# Reading a nanobody interface on the RNase P protein

How does a small antibody domain hold on to a protein that is itself built to hold RNA? Our target is the protein component of ribonuclease P from Gammaproteobacteria, which helps the enzyme's RNA subunit process precursor tRNA. The binder is a nanobody of 117 residues.

Target sequence: MCQGFSRDKRLLDAEQFKAVFDAPDSRANGRDVLLLARKNGLQAPRLGLVIGKKSVKLAVQRNRLKRLIRTAFRLNQSALAGLDIVVLARKGLAEQGNDEFTRQLESLWQRLLRKFK

Starting design: QVQLQESGGGLVQPGGSLRLSCAASGFTSDDSSMRWYRQAPGEEREFVAFIIWIIGITNYADSVKGRFTISRDNGKNTLYLQMNSLKPEDTAVYFCVAQDFDARRSWGQGTQVTVSS

The predicted pose of the binder on its target:
Amino acid sequence: MCQGFSRDKRLLDAEQFKAVFDAPDSRANGRDVLLLARKNGLQAPRLGLVIGKKSVKLAVQRNRLKRLIRTAFRLNQSALAGLDIVVLARKGLAEQGNDEFTRQLESLWQRLLRKFK
Amino acid sequence: QVQLQESGGGLVQPGGSLRLSCAASGFTSDDSSMRWYRQAPGEEREFVAFIIWIIGITNYADSVKGRFTISRDNGKNTLYLQMNSLKPEDTAVYFCVAQDFDARRSWGQGTQVTVSS
């Protein structure tokens, strides 16, 4: 596996997940979703997803939510630069449609960022 | 209010194994994180192991990597620490720790592990 795992530096590893959970610098609570953020000292943002079977039962729904979050993250990465961000799904999140969830994410990004102005 | 009770400690010879258990009551969310810490006499509490319930991400102190395994039983709200290849320096009181989304920690009473020839 020559260029594999290290190419995608926008994903959190286990130690980075722990750091965000231990001491988040910012939180944004949405409907059935929570965002945590911590400064990372880099020029780029990184993303971690906590979307489990207990919160979102159907695999197709977990994959849909992951795709929507990754797309929103990519589109906002300049604004999110310097942050390690965890997006955590709670029960009920899969009931939101794509447009509704995307609008919620946009609001949540802005709320998360207010702490770092 | 979360209450945590550790068990499974005891006296063991070097190279031996123990399995610690932590029963959690009053725990209201599967999406929090859990930890094991330990404290030797005259020392500060030291991180041992971390787990995010939902996605199974774990992290360990370097001194225990490859020897200790953190896990949980979702059906019983029980956290485990499997400790293999025990060494005298593993002698300590072991605590389980629950952390909520406000970074508030609840600590158990501790269970003594003694590794001695």

Residues are numbered straight along each chain, so antibody numbering schemes do not apply. All the structures are computed models, and each change in binding is a structure prediction model's judgement of the variant's interface, not a measurement.

How does the starting design sit? Its CDR2 lies along a target helix, where the binder's Phe50, Ile52 and Ile57 meet the target's Ala14, Phe17, Lys18 and Phe21. Its CDR3 reaches the strands, with Phe101 on the target's Leu34, Leu88 and Arg90. Charges frame this greasy middle: the binder's Arg35 and Arg105 both pair with the target's Asp22, while Asp30 and Asp31 in CDR1 pair with Lys54 and Arg90.

## CDR3 against the strands

Suppose F101Y/R105L, two CDR3 substitutions, is the only difference from the starting design, our current lead. Does predicted binding stay the same? No, it is expected to decrease, and by a large margin. Phe101 packs on the target's Leu34, Leu88 and Arg90; Tyr101 keeps Leu34 and Arg90 but loses Leu88. Arg105 gives up its salt bridge with Asp22, and Leu105 finds no steady contact. A polar hydroxyl in a mostly greasy spot may be part of the cost, but the pair does not separate the two effects. The starting design remains the lead.

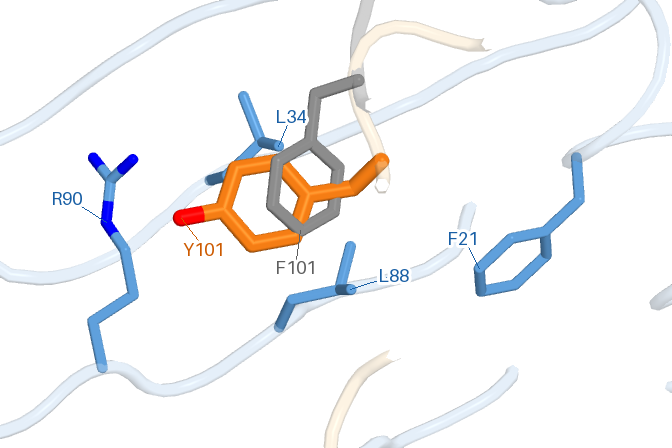
Close-up of F101Y, with the old side chain in gray, the new one in orange, and the target's Phe21, Leu34, Leu88 and Arg90 in blue. Throughout, dashed lines are the polar contacts of just the one model drawn; only those that persist from model to model count as bonds in the text.

How do we rate S29D/A103L, one substitution in CDR1 and one in CDR3: helps, hurts, or neutral? It helps, the model predicts, and plainly. Ala103 hardly reaches the target's Asp22, whereas Leu103 packs on Pro24 and Leu36. The likely reason is simply a larger nonpolar side chain meeting nonpolar neighbors. Position 29 has no steady target contact before or after, so its share is unknown. Both substitutions are carried forward.

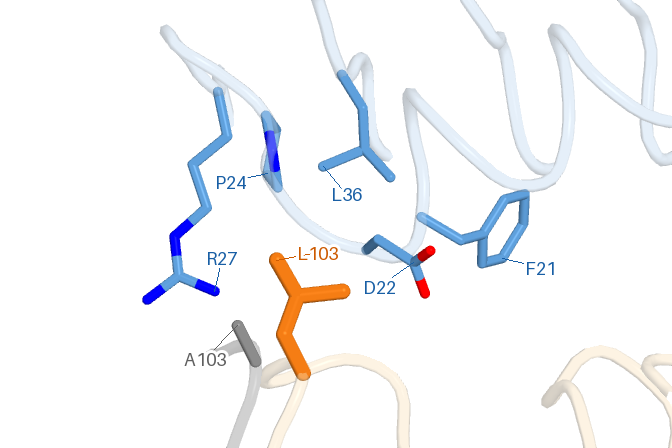
Close-up of A103L with the target's Phe21, Asp22, Pro24, Arg27 and Leu36.

True or false: compared with the current lead, F101W/R105Y, both in CDR3, changes predicted binding very little? False; predicted binding plainly improves. Phe101 packs on the target's Leu88 and Arg90, and Trp101 covers those two plus Val33 and Leu34. Arg105 loses its salt bridge with Asp22, and Tyr105 only brushes Phe21 and Asp22. The wider aromatic surface of tryptophan plausibly outweighs the lost charge pair. Both substitutions join the lead.

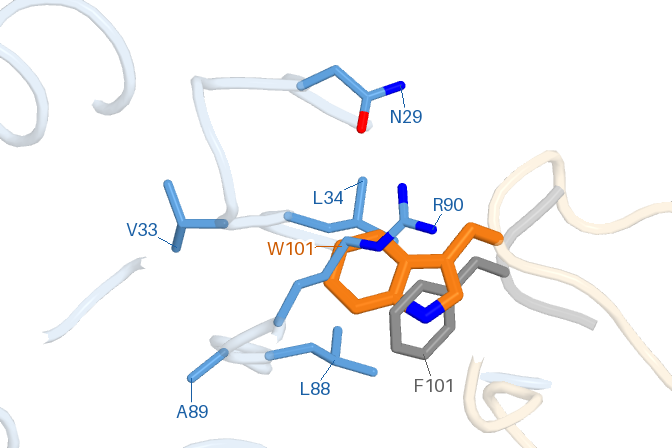
Close-up of F101W with the target's Asn29, Val33, Leu34, Leu88, Ala89 and Arg90.

## CDR1 and CDR2 over the helix

If S32I/I54A, one substitution in CDR1 and one in CDR2, is the only change to the current lead, does predicted binding hold steady? No, it is expected to increase, plainly. Ser32 has no steady target contact, while Ile32 packs on Phe21 and Leu88. Ile54 packs on Gly52, and Ala54 makes only slight contact there and with Val50. A nonpolar side chain between two nonpolar target residues is a reasonable explanation, though the gain belongs to the pair. Asp30 also now pairs with Arg90. Both substitutions are kept.

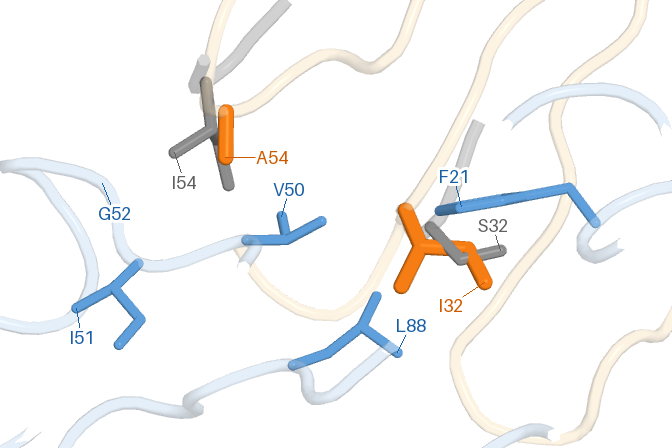
Close-up of S32I/I54A with the target's Phe21, Val50, Ile51, Gly52 and Leu88.

What about I52L/I57F, two greasy-for-greasy substitutions in CDR2: helps, hurts, or neutral? It hurts, according to the prediction, and plainly. Ile52 packs on the target's Phe17, Phe21 and Val50; Leu52 loses Val50. Phe57 keeps Ala14 and Phe17 and adds Asp13, yet the binder's Ser33 and Phe50 both lose their packing on Phe21. Perhaps the differently shaped side chains fit this packed surface less well. The lead is unchanged.

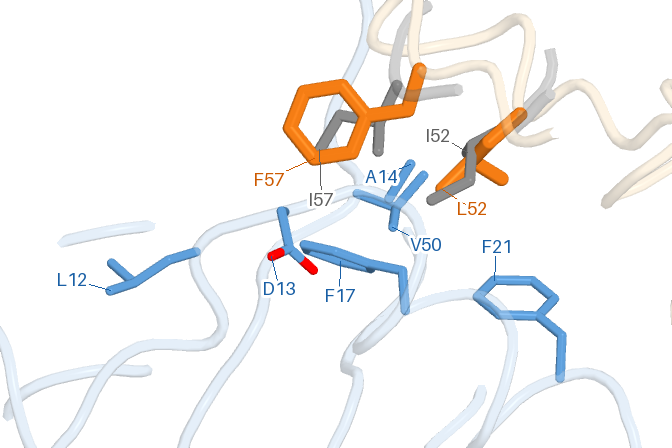
Close-up of I52L/I57F with the target's Leu12, Asp13, Ala14, Phe17, Phe21 and Val50.

True or false: R35H/D102W, in CDR1 and CDR3, leaves predicted binding about where the current lead has it? True; little change is expected. That may surprise us, since Arg35 loses its salt bridge with the target's Asp22 and His35 only grazes Lys18. Asp102 gives up a backbone hydrogen bond to Arg27, and Trp102 makes just slight contact with Arg27 and Arg90. Asp30 exchanges its salt bridge with Arg90 for hydrogen bonds to Ser55 and the backbone of Lys91, and the binder's Tyr37 gains one to Lys18. These new polar contacts may offset the losses. The lead stands.

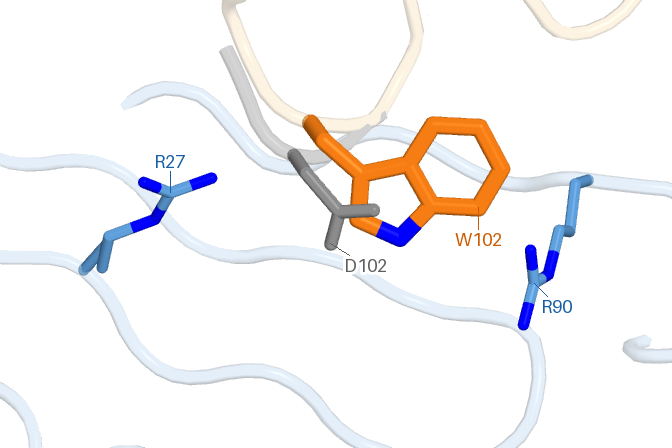
Close-up of D102W with the target's Arg27 and Arg90.

Now put a charge in the middle of CDR2. If F50E/T58F is the only difference, does predicted binding remain the same? No, a large decrease is expected. Phe50 packs on the target's Lys18 and Phe21; Glu50 forms a salt bridge with Lys18 but no longer covers Phe21. Thr58 barely meets Ala14, and Phe58 has no steady contact. Elsewhere, Ile32 loses Leu88 and Asp29 loses its salt bridge with Lys54. A charged side chain seems a poor replacement for an aromatic one beside Phe21. The variant is set aside.

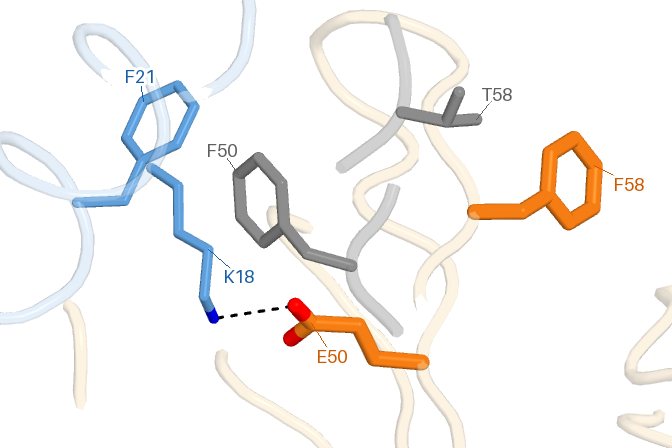
Close-up of F50E/T58F with the target's Lys18 and Phe21.

How do we rate S33H/I57V, in CDR1 and CDR2? It hurts, in the model's estimate, plainly. Yet His33 packs on the target's Phe21 just as Ser33 does, and Val57 still packs on Ala14 and Phe17 like Ile57. The losses lie elsewhere: Asn59 leaves Lys18, and Trp101 drops its hydrogen bond to Asn29. The contacts at the two changed positions do not explain the result. The lead stays as it is.

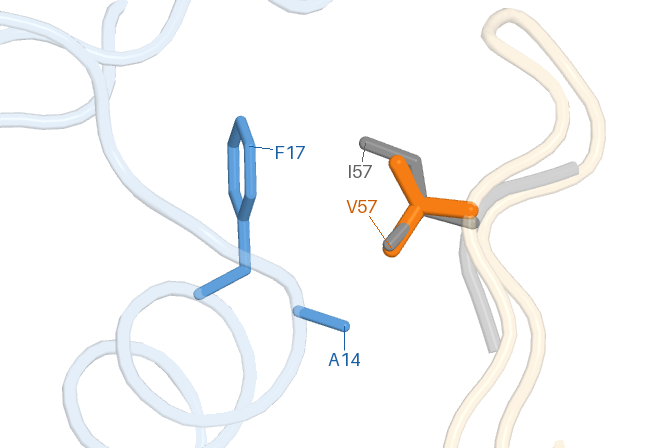
Close-up of I57V with the target's Ala14 and Phe17.

True or false: R35Y/F50Y, placing tyrosines in CDR1 and CDR2, changes predicted binding very little? False; predicted binding deteriorates by a wide margin. Arg35 has a salt bridge with the target's Asp22, while Tyr35 has a hydrogen bond to it and packs on Lys18. Tyr50 hydrogen-bonds to the backbone of Ala14 and Lys18 and still packs on Lys18, but the packing of Phe50 on Phe21 is gone. The added polarity may suit this greasy contact poorly, though two positions change at once. The lead remains.

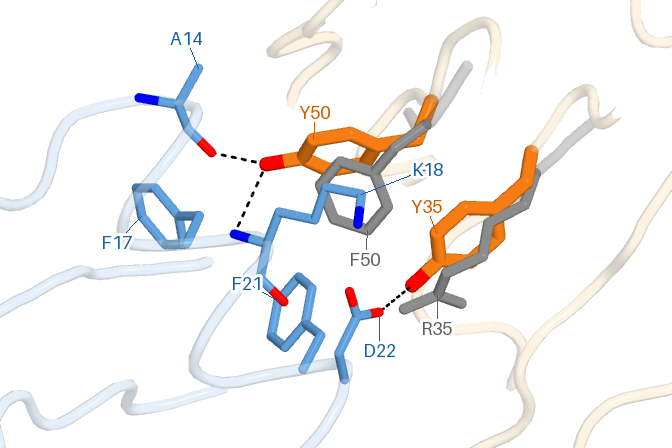
Close-up of R35Y/F50Y with the target's Ala14, Phe17, Lys18, Phe21 and Asp22.

## CDR3 and its neighbors

If A54G/Y105R, in CDR2 and CDR3, is the only difference, does predicted binding remain the same? Yes, roughly the same binding is expected. Ala54 barely meets the target's Val50 and Gly52, and Gly54 does no more at Gly52 and Lys53. Tyr105 has only slight contact with Phe21 and Asp22, whereas Arg105 restores a salt bridge with Asp22. Since Arg35 already pairs with that aspartate, a second positive charge may add little. The current lead is retained.

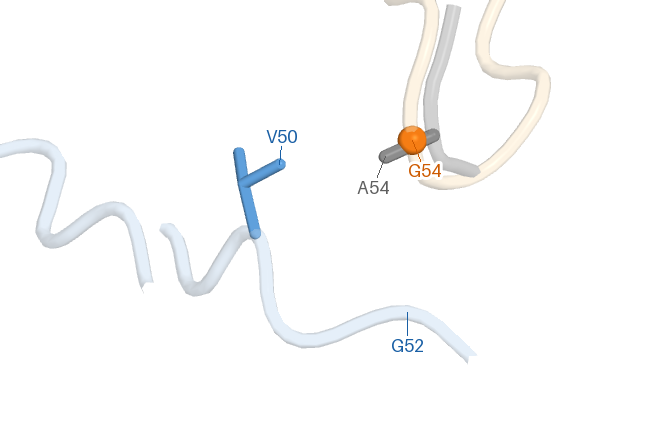
Close-up of A54G with the target's Val50 and Gly52.

What is our rating for R35N/W101F, in CDR1 and CDR3? It hurts, the prediction says, and severely. Asn35 replaces the salt bridge with the target's Asp22 by a hydrogen bond to Lys18. Trp101 hydrogen-bonds to Asn29 and packs on Val33, Leu34, Leu88, Ala89 and Arg90; Phe101 keeps only Leu34, Leu88 and Arg90. The smaller aromatic surface is a likely contributor, but the change at 35 may matter too. The lead does not move.

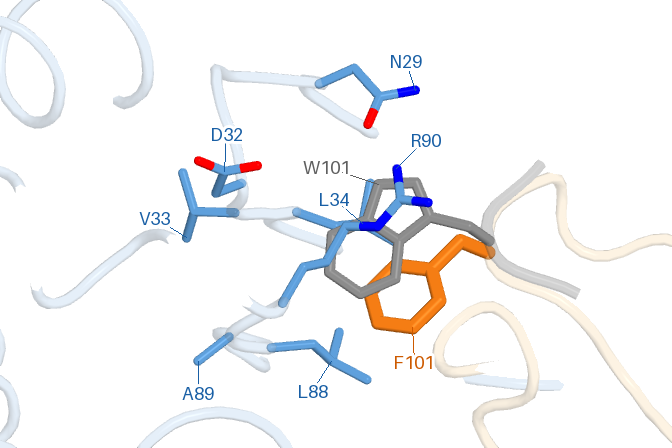
Close-up of W101F with the target's Asn29, Asp32, Val33, Leu34, Leu88, Ala89 and Arg90.

True or false: I52L/W101Y, in CDR2 and CDR3, makes little difference to predicted binding? False; it is predicted to deteriorate, plainly. Leu52 again misses the target's Val50. Tyr101 hydrogen-bonds to the backbone of Leu34 and packs on Leu34, Leu88 and Arg90, but gives up the Asn29 hydrogen bond and the packing on Val33 and Ala89. Less nonpolar coverage at both positions fits the result, without telling us which matters more. The lead holds.

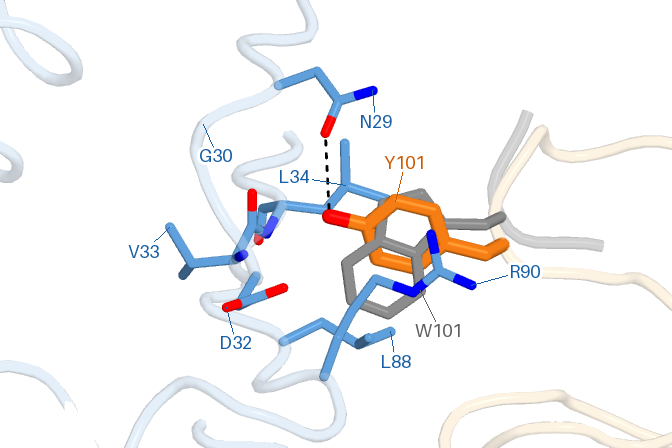
Close-up of W101Y with the target's Asn29, Gly30, Asp32, Val33, Leu34, Leu88 and Arg90.

## CDR1 at the edge of the greasy patch

If I32P/L103M, in CDR1 and CDR3, is the only difference, is predicted binding unchanged? Yes, about the same is expected. Pro32 packs on the target's Phe21 and Leu88, just as Ile32 does. Met103 keeps Arg27 and Leu36 and adds Phe21 and Pro24. Nonpolar contact survives at both positions, which may be why the loss of salt bridges from Asp29 and Asp30 does not show. The lead is kept.

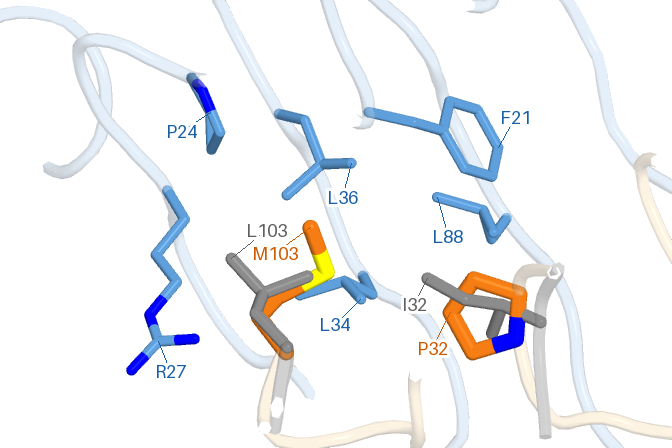
Close-up of I32P/L103M with the target's Phe21, Pro24, Arg27, Leu34, Leu36 and Leu88.

And D29P/S33A, both in CDR1: helps, hurts, or neutral? Neutral, as far as the model can tell. Asp29 has a salt bridge with the target's Lys54; Pro29 packs on that lysine instead. Ser33 packs on Phe21, and Ala33 only touches it lightly. Perhaps neither original contact contributes much. The lead stays put.

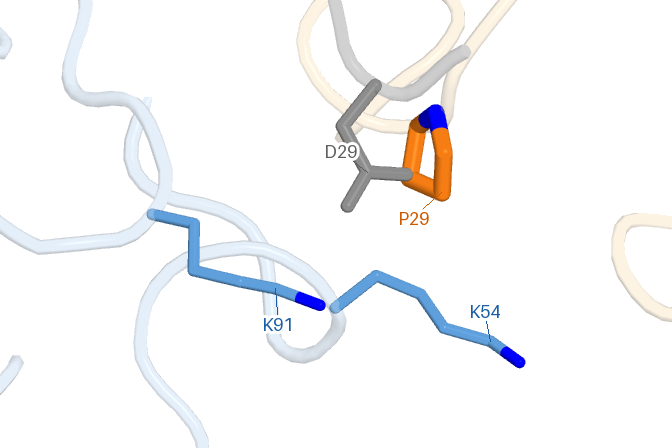
Close-up of D29P with the target's Lys54 and Lys91.

True or false: D30S/D102S, in CDR1 and CDR3, changes predicted binding very little? True; it is predicted to stay about the same. Asp30 loses its salt bridge with the target's Arg90, which Ser30 barely reaches. At 102, the hydrogen bond to Arg27 comes from the binder's backbone, so it survives the new side chain. The charge at 30 appears to add little here. The lead is unaltered.

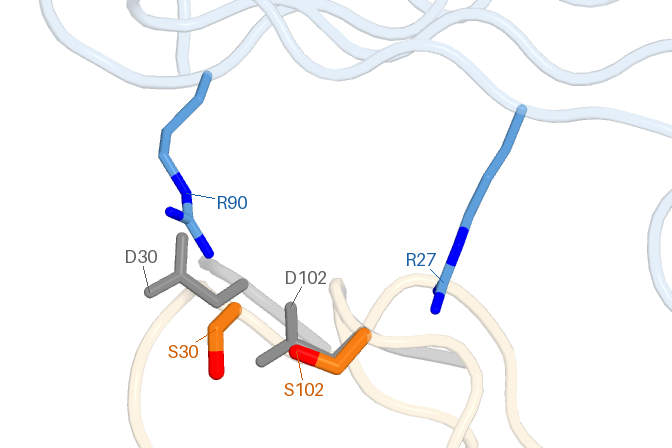
Close-up of D30S/D102S with the target's Arg27 and Arg90.

If D29N/Y105P, in CDR1 and CDR3, is the only difference, does predicted binding remain the same? No, a plain decrease is expected. Asn29 loses the salt bridge and only brushes the target's Lys54, while Pro105 loses Tyr105's slight contact with Phe21 and Asp22. But D29P also breaks that salt bridge, with little predicted effect, so its loss is not a sufficient reason. The contacts leave this result unexplained. The lead persists.

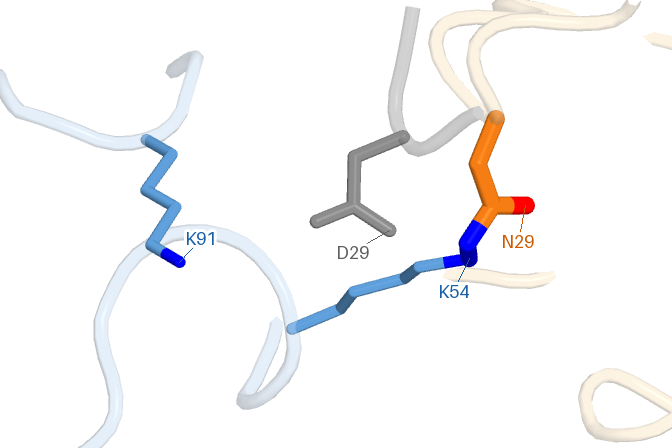
Close-up of D29N with the target's Lys54 and Lys91.

## The middle of CDR2

How does F50Y/I55V, two substitutions in CDR2, rate? It hurts, by a large predicted margin. Val55 packs on the target's Val50 as Ile55 does. Tyr50 gains hydrogen bonds to the backbone of Ala14 and Lys18 but loses Phe21, and Ser33 loses Phe21 as well. The trade of greasy contact for polar contact at 50 is the likelier cause, though not an isolated one. The lead is not replaced.

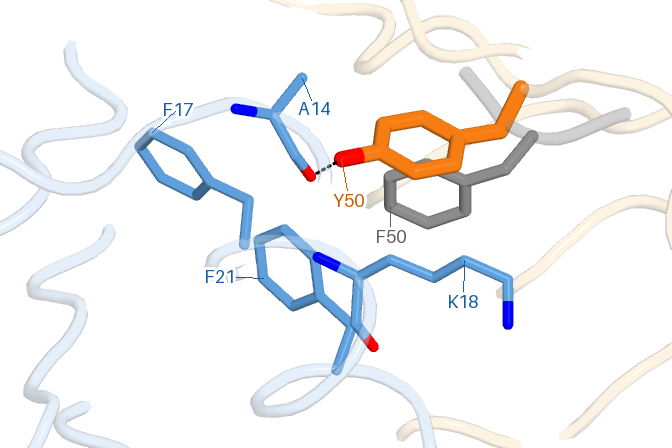
Close-up of F50Y with the target's Ala14, Phe17, Lys18 and Phe21.

True or false: F50A/W101F, in CDR2 and CDR3, barely alters predicted binding? False; predicted binding deteriorates greatly. Ala50 has no steady contact where Phe50 packs on the target's Lys18 and Phe21. Phe101 keeps Leu34 and Arg90 but loses Val33, Leu88, Ala89 and the hydrogen bond to Asn29. Two aromatic side chains shrink together, and lost surface is the natural inference, with no way to divide the blame. The lead is unchanged.

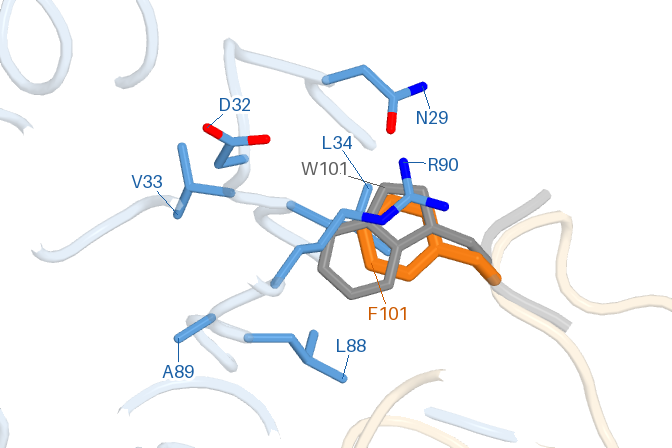
Close-up of W101F with the target's Asn29, Asp32, Val33, Leu34, Leu88, Ala89 and Arg90.

## What this target wants from a binder

Which design comes out best? It is the one that carries S29D, A103L, F101W, R105Y, S32I and I54A together, predicted to bind far better than the starting design.

Best design: QVQLQESGGGLVQPGGSLRLSCAASGFTDDDISMRWYRQAPGEEREFVAFIIWAIGITNYADSVKGRFTISRDNGKNTLYLQMNSLKPEDTAVYFCVAQDWDLRYSWGQGTQVTVSS

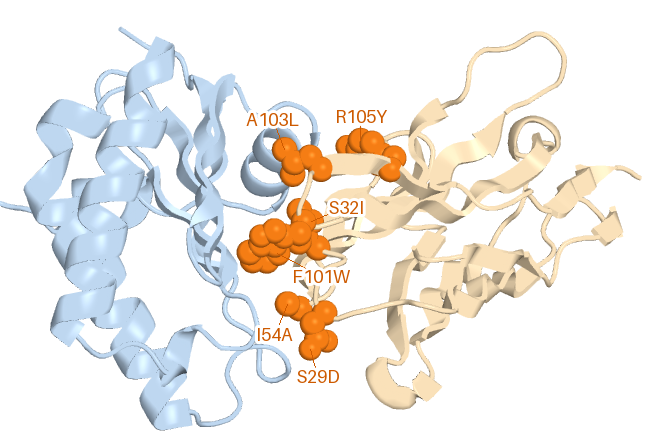
The whole complex, with the target in pale blue, the binder in pale orange, and the side chains that differ from the starting design as orange spheres.

So what do the predictions favor? Above all, greasy and aromatic cover over the target's helix and strands. Position 50 wants phenylalanine on Lys18 and Phe21: glutamate, tyrosine and alanine all come with large predicted losses, though always beside a second substitution. Position 101 wants tryptophan, across Val33, Leu34, Leu88 and Ala89; phenylalanine and tyrosine fare worse in every pairing that replaces it.

Around these two, nonpolar side chains are favored at 32, against Phe21 and Leu88, and at 103, against Leu36. Proline and methionine, tried together there, look about as good as isoleucine and leucine. Isoleucine is the safer choice at 52, where both variants with leucine lose Val50 and are predicted to be worse, and at 57, where the evidence is less clear.

Are charges worth chasing? Less than we might think. Salt bridges from 29, 30 and 105 can each be absent with little predicted cost in at least one variant. Arg35 is ambiguous: histidine is tolerated in one pairing, while tyrosine and asparagine appear only in variants that also disturb 50 or 101. Positions 54 and 102 also look permissive.

What should we avoid, then? The predictions warn against trading the aromatic cover at 50 or 101 for charge, polarity or a smaller side chain, even when a new hydrogen bond or salt bridge appears in return.